The target is an archaeal ArnR1-like winged helix-turn-helix domain-containing protein, or one domain of it: MGIMGDILNVTADGGREGIIVSAISRKANLSHYAVLDKCEKLVEAGLVESVKNDRNRVFQITEKGLQFFQEFKRFQGLVESMNLRY

The starting binder is a nanobody: QLQLVESGGGLVQPGGSLRLSCEASGFDVSKHNNYWYRQAPGKQRELVAFIFLLDMIGYADSVKGRFTISRDNAKNTVYLQMNSLRPEDTAIYYCVTKEITDTGSTEYWGKGTPVTVSS

Predicted structure:
């Protein structure tokens, strides 16, 4: 899957509510700084957007991001999906 | 006008190497998903390798360790370095770019470049 794929996977699972950096960090097993760095690149590419509500910055996958992630999963292969069954 | 032009194909002996090039015009390859496909006579077209935006790369199992996909943004060109070529790699190789938008996707295909691996 790779780091970008893991972040996209976790962000897609956050749905329309989105997901905060600390949750991405925990679920993707990445440092806070690494998550912010990768999310910035995803935002620049239009795959994710950053939205601030009340007291938190939330990252949400875009429609383009969801289609991109579905395309990536299709071609990354079934082996990684089967390996995640544990 | 959006165009993809493949080059670098030809005849090579087993164990040899070739580098395919795909030069794009009318759009920026670094902002889209790029693919190499191949089709051998009488067979279905199959994915060989991809390089997506943000340098997310993948390979078909049949070519892992032998082929390397890359991109030169300054030349707006995608490459496929093919090493340790086998007769089974004989095919027409196609460069493909897919633009993904919030409403769908659009595919652009090159005309293909033939590769023959034979003694």
């Amino acid at each position: 899957m790779g780091i970008m794929g893991d972040i996209l996977n976790v962000t897609a699972d956050g749905g329309r509510e989105g997901i905060i950096v600390s949750a991405i960090s925990r679920k993707a097993n990445l440092s806070h700084y690494a998550v912010l760095d990768k999310c910035e690149k995803l935002v620049e590419a239009g795959l994710v957007e950053s939205v601030k509500n009340d007291r938190n910055r939330v990252f949400q996958i875009t429609e383009k991001g969801l289609q991109f992630f579905q395309e990536f999963k299709r071609f990354q292969g079934l082996v990684e999906s089967m390996n995640l069954r544990y | 006008q959006l165009q993809l032009v493949e080059s670098g194909g030809g005849l090579v002996q087993p164990g040899g190497s070739l580098r395919l090039s795909c030069e794009a015009s009318g759009f920026d390859v670094s902002k889209h998903n790029n693919y190499w496909y191949r089709q051998a006579p009488g067979k279905q077209r199959e994915l060989v390798a991809f390089i997506f935006l943000l340098d997310m790369i993948g390979y078909a199992d049949s070519v892992k360790g032998r082929f390397t996909i890359s991109r030169d943004n300054a030349k707006n060109t995608v490459y496929l370095q093919m090493n340790s070529l086998r007769p089974e790699d004989t095919a027409i190789y196609y460069c493909v770019t897919k633009e993904i938008t919030d409403t769908g996707s659009t595919e652009y295909w090159g005309k293909g470049t033939p590769v023959t691996v034979s003694s």

The site is a largely helical, hydrophobic surface built from the target's F68, F72, F75, M4, L42 and L47, alongside its polar K64, Q67 and E71. The binder meets it mainly through F50, F52, L53, L54 and M56 in CDR2, the second of its three binding loops. Numbering is sequential along each chain and follows no antibody scheme. Every structure and outcome here comes from computation, and nothing is measured. Each variant is built on the baseline, the best design so far.

Q: Do F to R at position 52 and L to H at position 54 leave predicted binding better or worse than the baseline's?

A: Far worse. In CDR2, F52 lies against the target's F68, E71, F72 and F75, and L54 against its M4 and L42. The variant has no reliable placement, probably because charged or polar groups are costly to bury on so oily a surface.

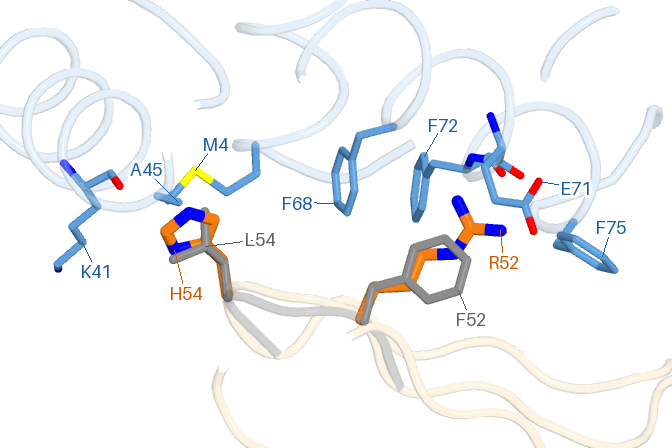
F to R at position 52 and L to H at position 54 are overlaid on the baseline pose, with old side chains gray, new ones orange and target residues, including M4, F68 and F72, blue. Only one of the repeated predictions is pictured each time, with dashes for its possible hydrogen bonds; the description keeps to bonds found in a majority of the models.

Q: Is the variant with Y to H at position 35 and L to V at position 53 predicted to be a poorer binder?

A: Yes, a far poorer one. Y35 in CDR1 hydrogen-bonds to the target's E71 and rests on its F75, while L53 in CDR2 meets its L47 and F68. Both replacements are smaller and may fall short, but the modelled complex is too uncertain to tell.

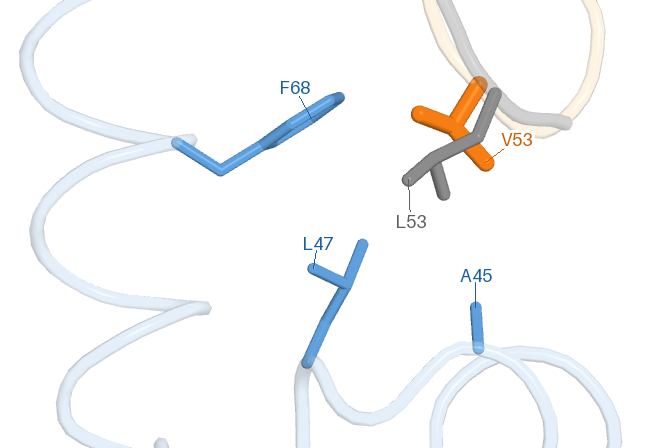
L to V at position 53 appears beside target A45, L47 and F68.

Q: Could F to L at position 52 and G to Y at position 104 cost the binder some of its predicted grip?

A: Yes, the modelled grip loosens greatly, and no dependable pose emerges. Leucine is hydrophobic but lacks the flat ring that F52 sets among the target's phenylalanines. Tyrosine also adds bulk in CDR3, where G104 only grazes target Q67, so either edit could be responsible.

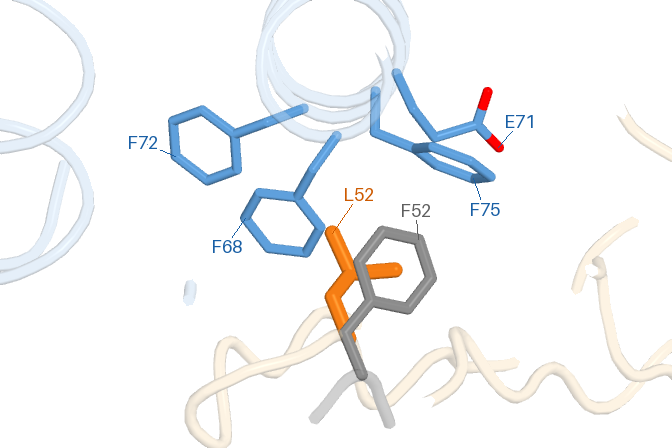
F to L at position 52 is shown with target F68, E71, F72 and F75.

Q: With F to H at position 50 and M to D at position 56, is binding expected to be better or worse?

A: Far worse, with no trustworthy docking. In CDR2, F50 covers the target's F72 and F75, and M56 its M4, F68 and F72. A polar ring and a carboxylate would probably give up water here for little in return.

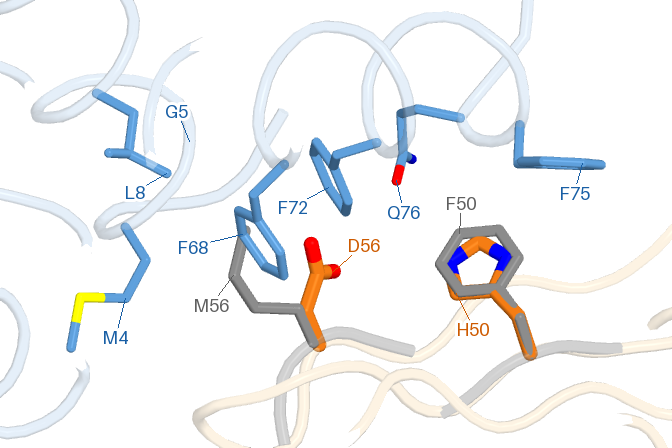
F to H at position 50 and M to D at position 56 are overlaid on the baseline pose near target M4, F68, F72 and F75.

Q: Do F to H at position 52 and I to D at position 100 make a poorer predicted binder?

A: Yes, much poorer, and its position on the target is unresolved. Histidine offers the target's phenylalanines a smaller, more polar ring. In CDR3, I100 leans on target Q67 and E71, so aspartate may also bring two negative charges together.

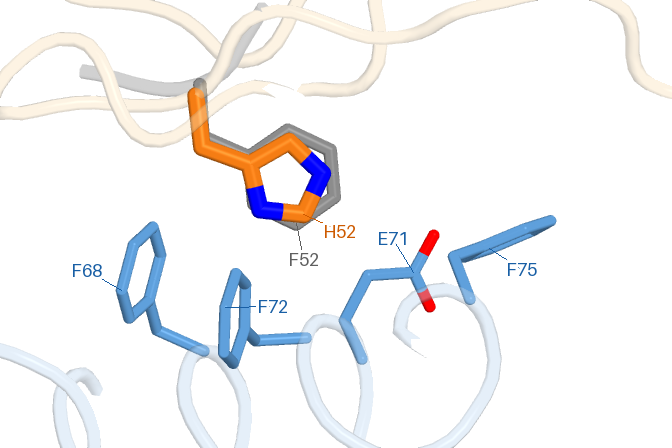
F to H at position 52 is overlaid on the baseline pose among target F68, E71, F72 and F75.

Q: Could L to V at position 54 and T to G at position 101 loosen the modelled grip?

A: No, the predicted grip tightens, and this variant becomes the baseline. V54 keeps leucine's contacts with target M4 and L42. In CDR3, T101 brushes target K64 and Q67, and glycine brushes only Q67.

Elsewhere, the binder's framework L47 gains target V79, K98 stops packing against target E71, and I100 leaves target Q67 and E71. The smaller residues may let the binder settle differently, though neither edit can take the credit alone.

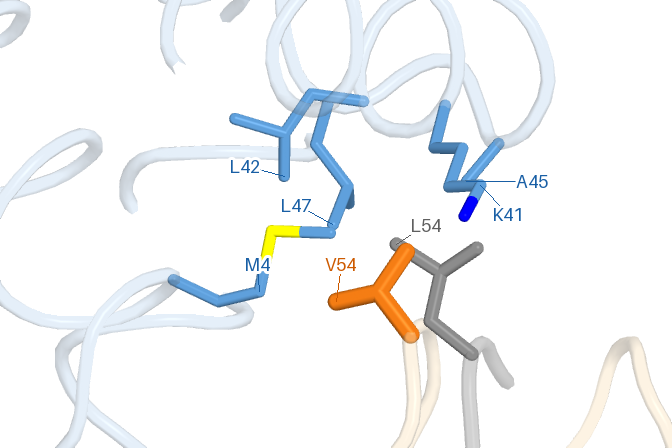
L to V at position 54 appears with target M4, L42 and their neighbours.

Q: Do F to Y at position 50 and L to D at position 53 leave computed binding better or worse?

A: Far worse, without a credible pose. F50 now touches the target's F72, F75, Q76 and V79, and L53 still meets its L47 and F68. Burying aspartate is a likely penalty, and tyrosine's hydroxyl may add another.

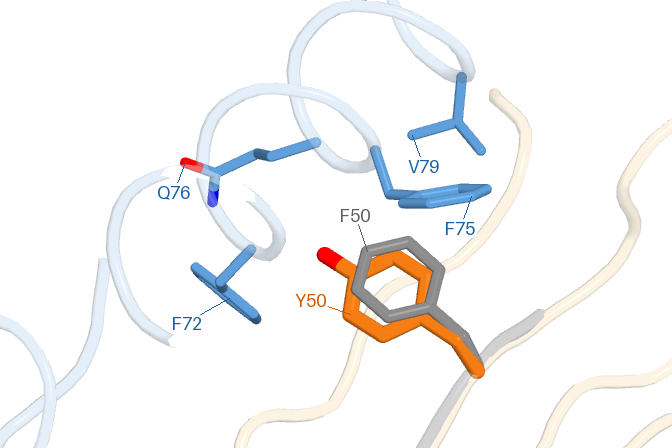
F to Y at position 50 is overlaid on the baseline pose beside target F72, F75, Q76 and V79.

Q: Is the variant with F to M at position 52 and I to V at position 100 expected to be a poorer binder?

A: No, it is predicted to be about equivalent, so the baseline stays. M52 holds target F68, E71 and F72 but loses F75. V100 rests on target K64 and F68, as I100 now does. Flexible, nonpolar methionine seems able to replace much of the ring in this pairing.

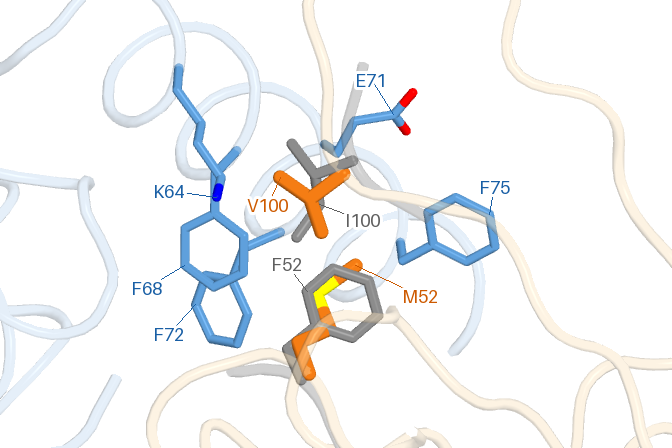
F to M at position 52 and I to V at position 100 are shown with target K64, F68, E71, F72 and F75.

Q: Could F to V at position 52 and L to D at position 53 weaken the predicted grip?

A: Yes, severely, and the binder cannot be placed with any certainty. Valine is probably too short to span the target's aromatic cluster, while aspartate again brings charge toward its L47 and F68.

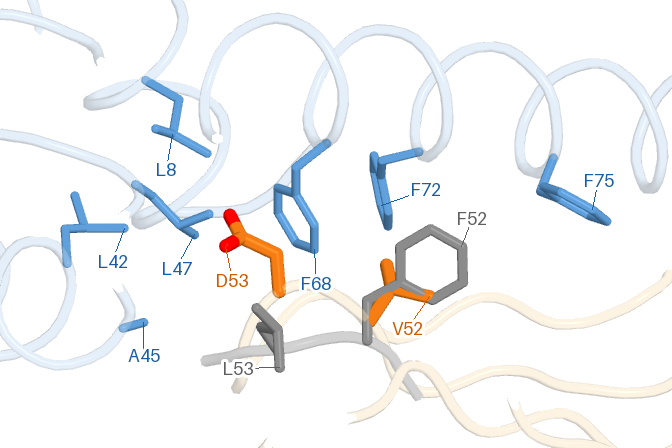
F to V at position 52 and L to D at position 53 are overlaid on the baseline pose near target L47, F68, F72 and F75.

Q: Is predicted binding better or worse with D to T at position 28 and F to M at position 52?

A: Worse. M52 again loses target F75, although the binder's E46 and L47 gain target M82. Position 28 in CDR1 makes no lasting contact with either side chain, so the contacts do not explain why this pair fares worse than the previous methionine variant.

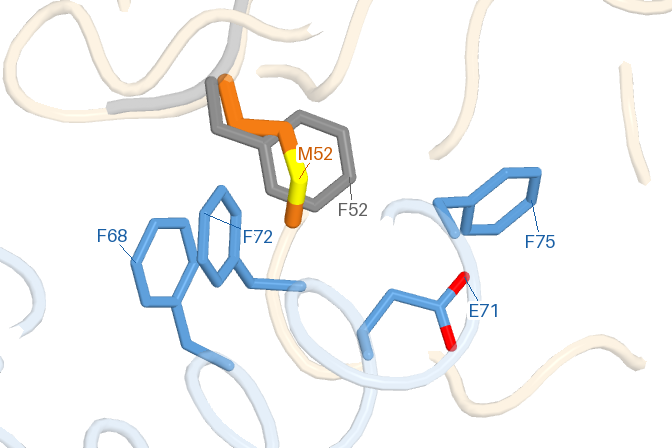
F to M at position 52 appears among target F68, E71, F72 and F75.

Q: Do N to E at position 33 and F to L at position 52 give a poorer modelled binder?

A: Yes, a far poorer one with no settled pose. N33 in CDR1 lightly touches target F68 and E71, so glutamate may be repelled by E71. Leucine again removes the ring from the centre of the interface.

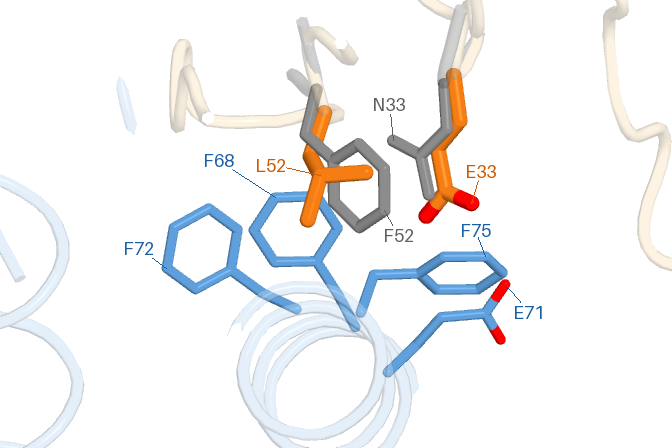
N to E at position 33 and F to L at position 52 are overlaid on the baseline pose by target F68, E71, F72 and F75.

Q: Could F to K at position 52 and D to Q at position 102 cost some computed grip?

A: Yes, the predicted grip loosens sharply, leaving the docking uncertain. D102 in CDR3 has no regular partner on the target, so suspicion falls on lysine. Target E71 is nearby, but probably cannot offset a charge among phenylalanines.

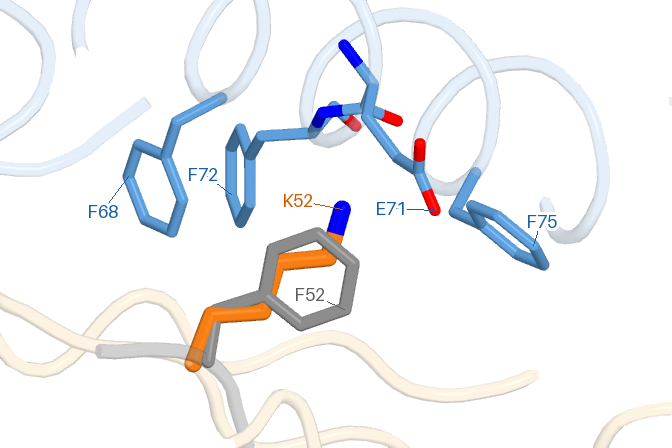
F to K at position 52 is overlaid on the baseline pose with target F68, E71, F72 and F75.

Q: Do I to M at position 57 and T to S at position 103 leave expected binding better or worse?

A: Better, and both edits join the baseline. Position 57 in CDR2 skims target F72 before and after, and position 103 in CDR3 has no consistent contact in either form. The contacts leave this gain unexplained.

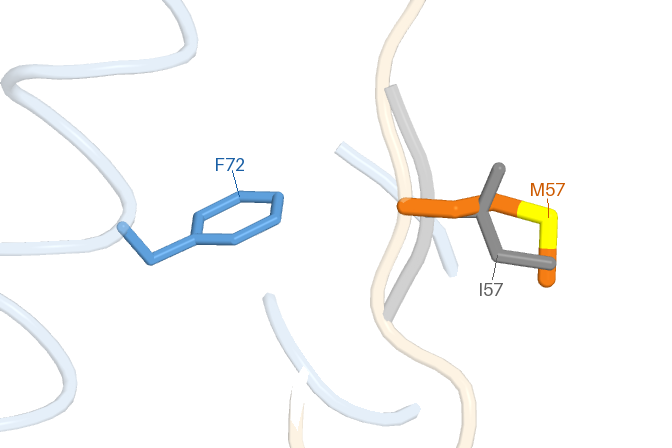
I to M at position 57 is shown next to target F72.

Q: Is the variant with F to L at position 52 and V to L at position 54 a poorer predicted binder?

A: Yes, far poorer, with no convincing placement. V54 sits against target M4 and L42, as leucine does in the starting design. That makes the loss of the F52 ring from the target's aromatic cluster the likelier cause.

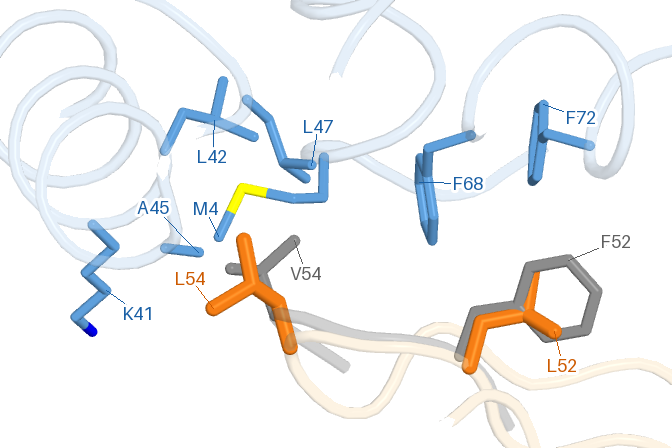
F to L at position 52 and V to L at position 54 appear near target M4, L42, F68 and F72.

Q: Could Y to S at position 35 and I to A at position 100 cost the binder some modelled grip?

A: No, the predicted grip tightens, and this becomes the baseline. Packing fades to a light touch at both places, against target F75 for S35 and target K64 and F68 for A100. The binder's K98 loses its salt bridge to target E71 but also escapes the like charge of target R74, and M56 leaves target G5.

In exchange, N33 settles on target F68, the binder's L47 reaches target L78, and the S103 backbone hydrogen-bonds to target Q67. Trimming both side chains may let other parts of the binder fit more closely.

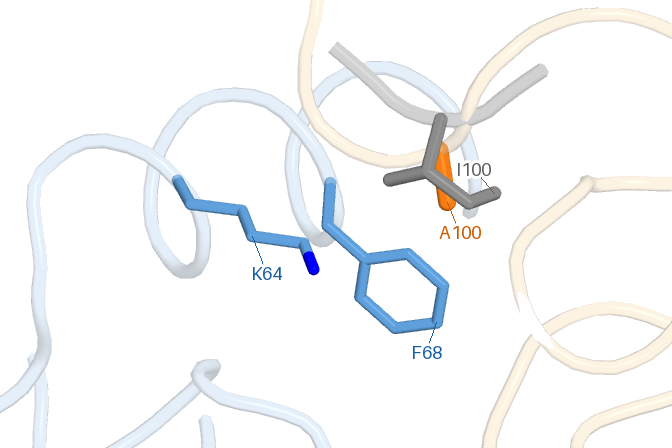
I to A at position 100 is shown beside target K64 and F68.

Q: With M to Y at position 56 and A to Q at position 100, is computed binding better or worse?

A: Far worse, and no reliable complex results. M56 nestles among the target's M4, L8, F68 and F72, where a rigid tyrosine may not fit. Glutamine also puts polar bulk near its K64 and F68.

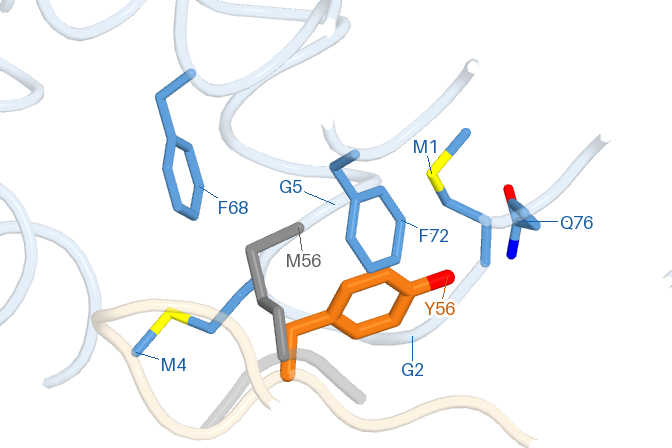
M to Y at position 56 is overlaid on the baseline pose near target M4, G5, F68 and F72.

Q: Are F to L at position 50 and S to A at position 103 predicted to make a poorer binder?

A: Yes, a much poorer one. L50 keeps target F72 and F75 but loses Q76 and V79, and the binder's L47 loses target L78. A103 retains the backbone hydrogen bond to target Q67 but lacks the hydroxyl for serine's side-chain bond. Target E71 gains hydrogen bonds from N33 and the G101 backbone and a salt bridge from K98, apparently too little to compensate.

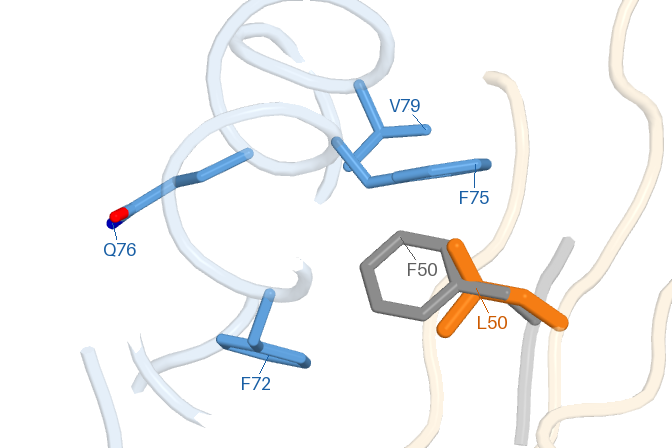
F to L at position 50 appears with target F72, F75, Q76 and V79.

Q: Could F to M at position 52 and G to E at position 101 loosen the expected grip?

A: Yes, the modelled grip loosens greatly. M52 keeps all the ring's partners this time, and E101 forms a salt bridge with target K64. Binder D61 hydrogen-bonds to target N83, and K98 pairs with target E71 again, close to the like-charged R74.

However, N33 loses target F68, F50 loses target Q76, and L53 loses target L47. The binder seems to shift, trading packing for exposed polar contacts that may be worth less.

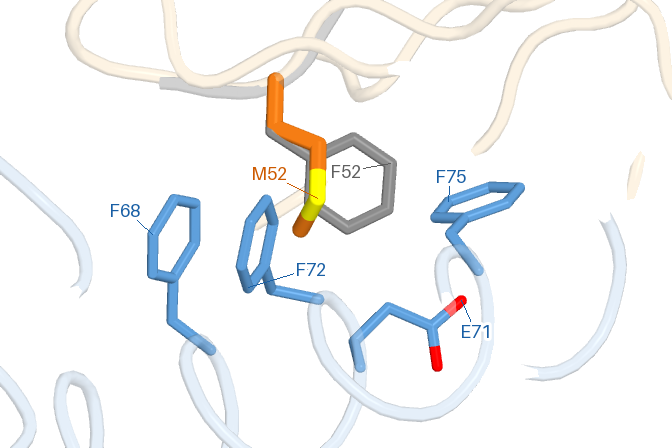
F to M at position 52 is shown against target F68, E71, F72 and F75.

The best design carries S35, V54, M57, A100, G101 and S103, has a confidently modelled interface, and is predicted to bind far better than the start: QLQLVESGGGLVQPGGSLRLSCEASGFDVSKHNNSWYRQAPGKQRELVAFIFLVDMMGYADSVKGRFTISRDNAKNTVYLQMNSLRPEDTAIYYCVTKEAGDSGSTEYWGKGTPVTVSS

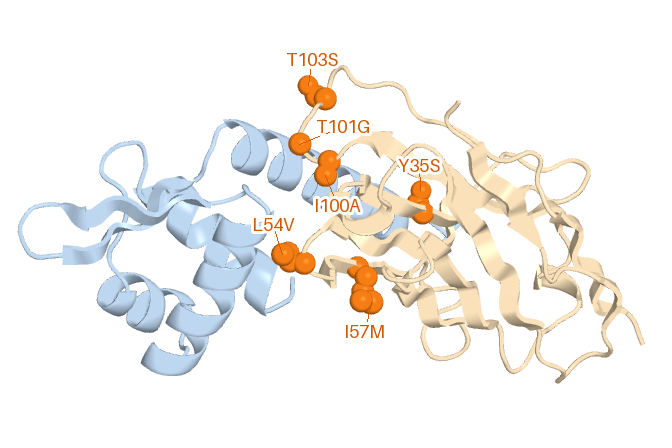
The whole final complex shows the target in pale blue, the binder in pale orange and the side chains that differ from the start as orange spheres.

Against this target, the predictions favor a hydrophobic CDR2. That means phenylalanines at positions 50 and 52 over the target's aromatic cluster, leucine at 53 against its L47 and F68, a compact aliphatic residue at 54 against its M4 and L42, and flexible methionine at 56. The binder's framework L47 extends this patch to target F75, L78 and V79. Around it, they favor N33 against target F68, small residues at 35, 100 and 101, and a serine at 103 that can hydrogen-bond to target Q67.

Because the edits come in pairs, each single preference is an inference. Taken together, the predictions argue against charged or polar side chains at the CDR2 packing positions, against replacing either phenylalanine (methionine at 52 at best breaks even), and against giving up packing to gain a salt bridge.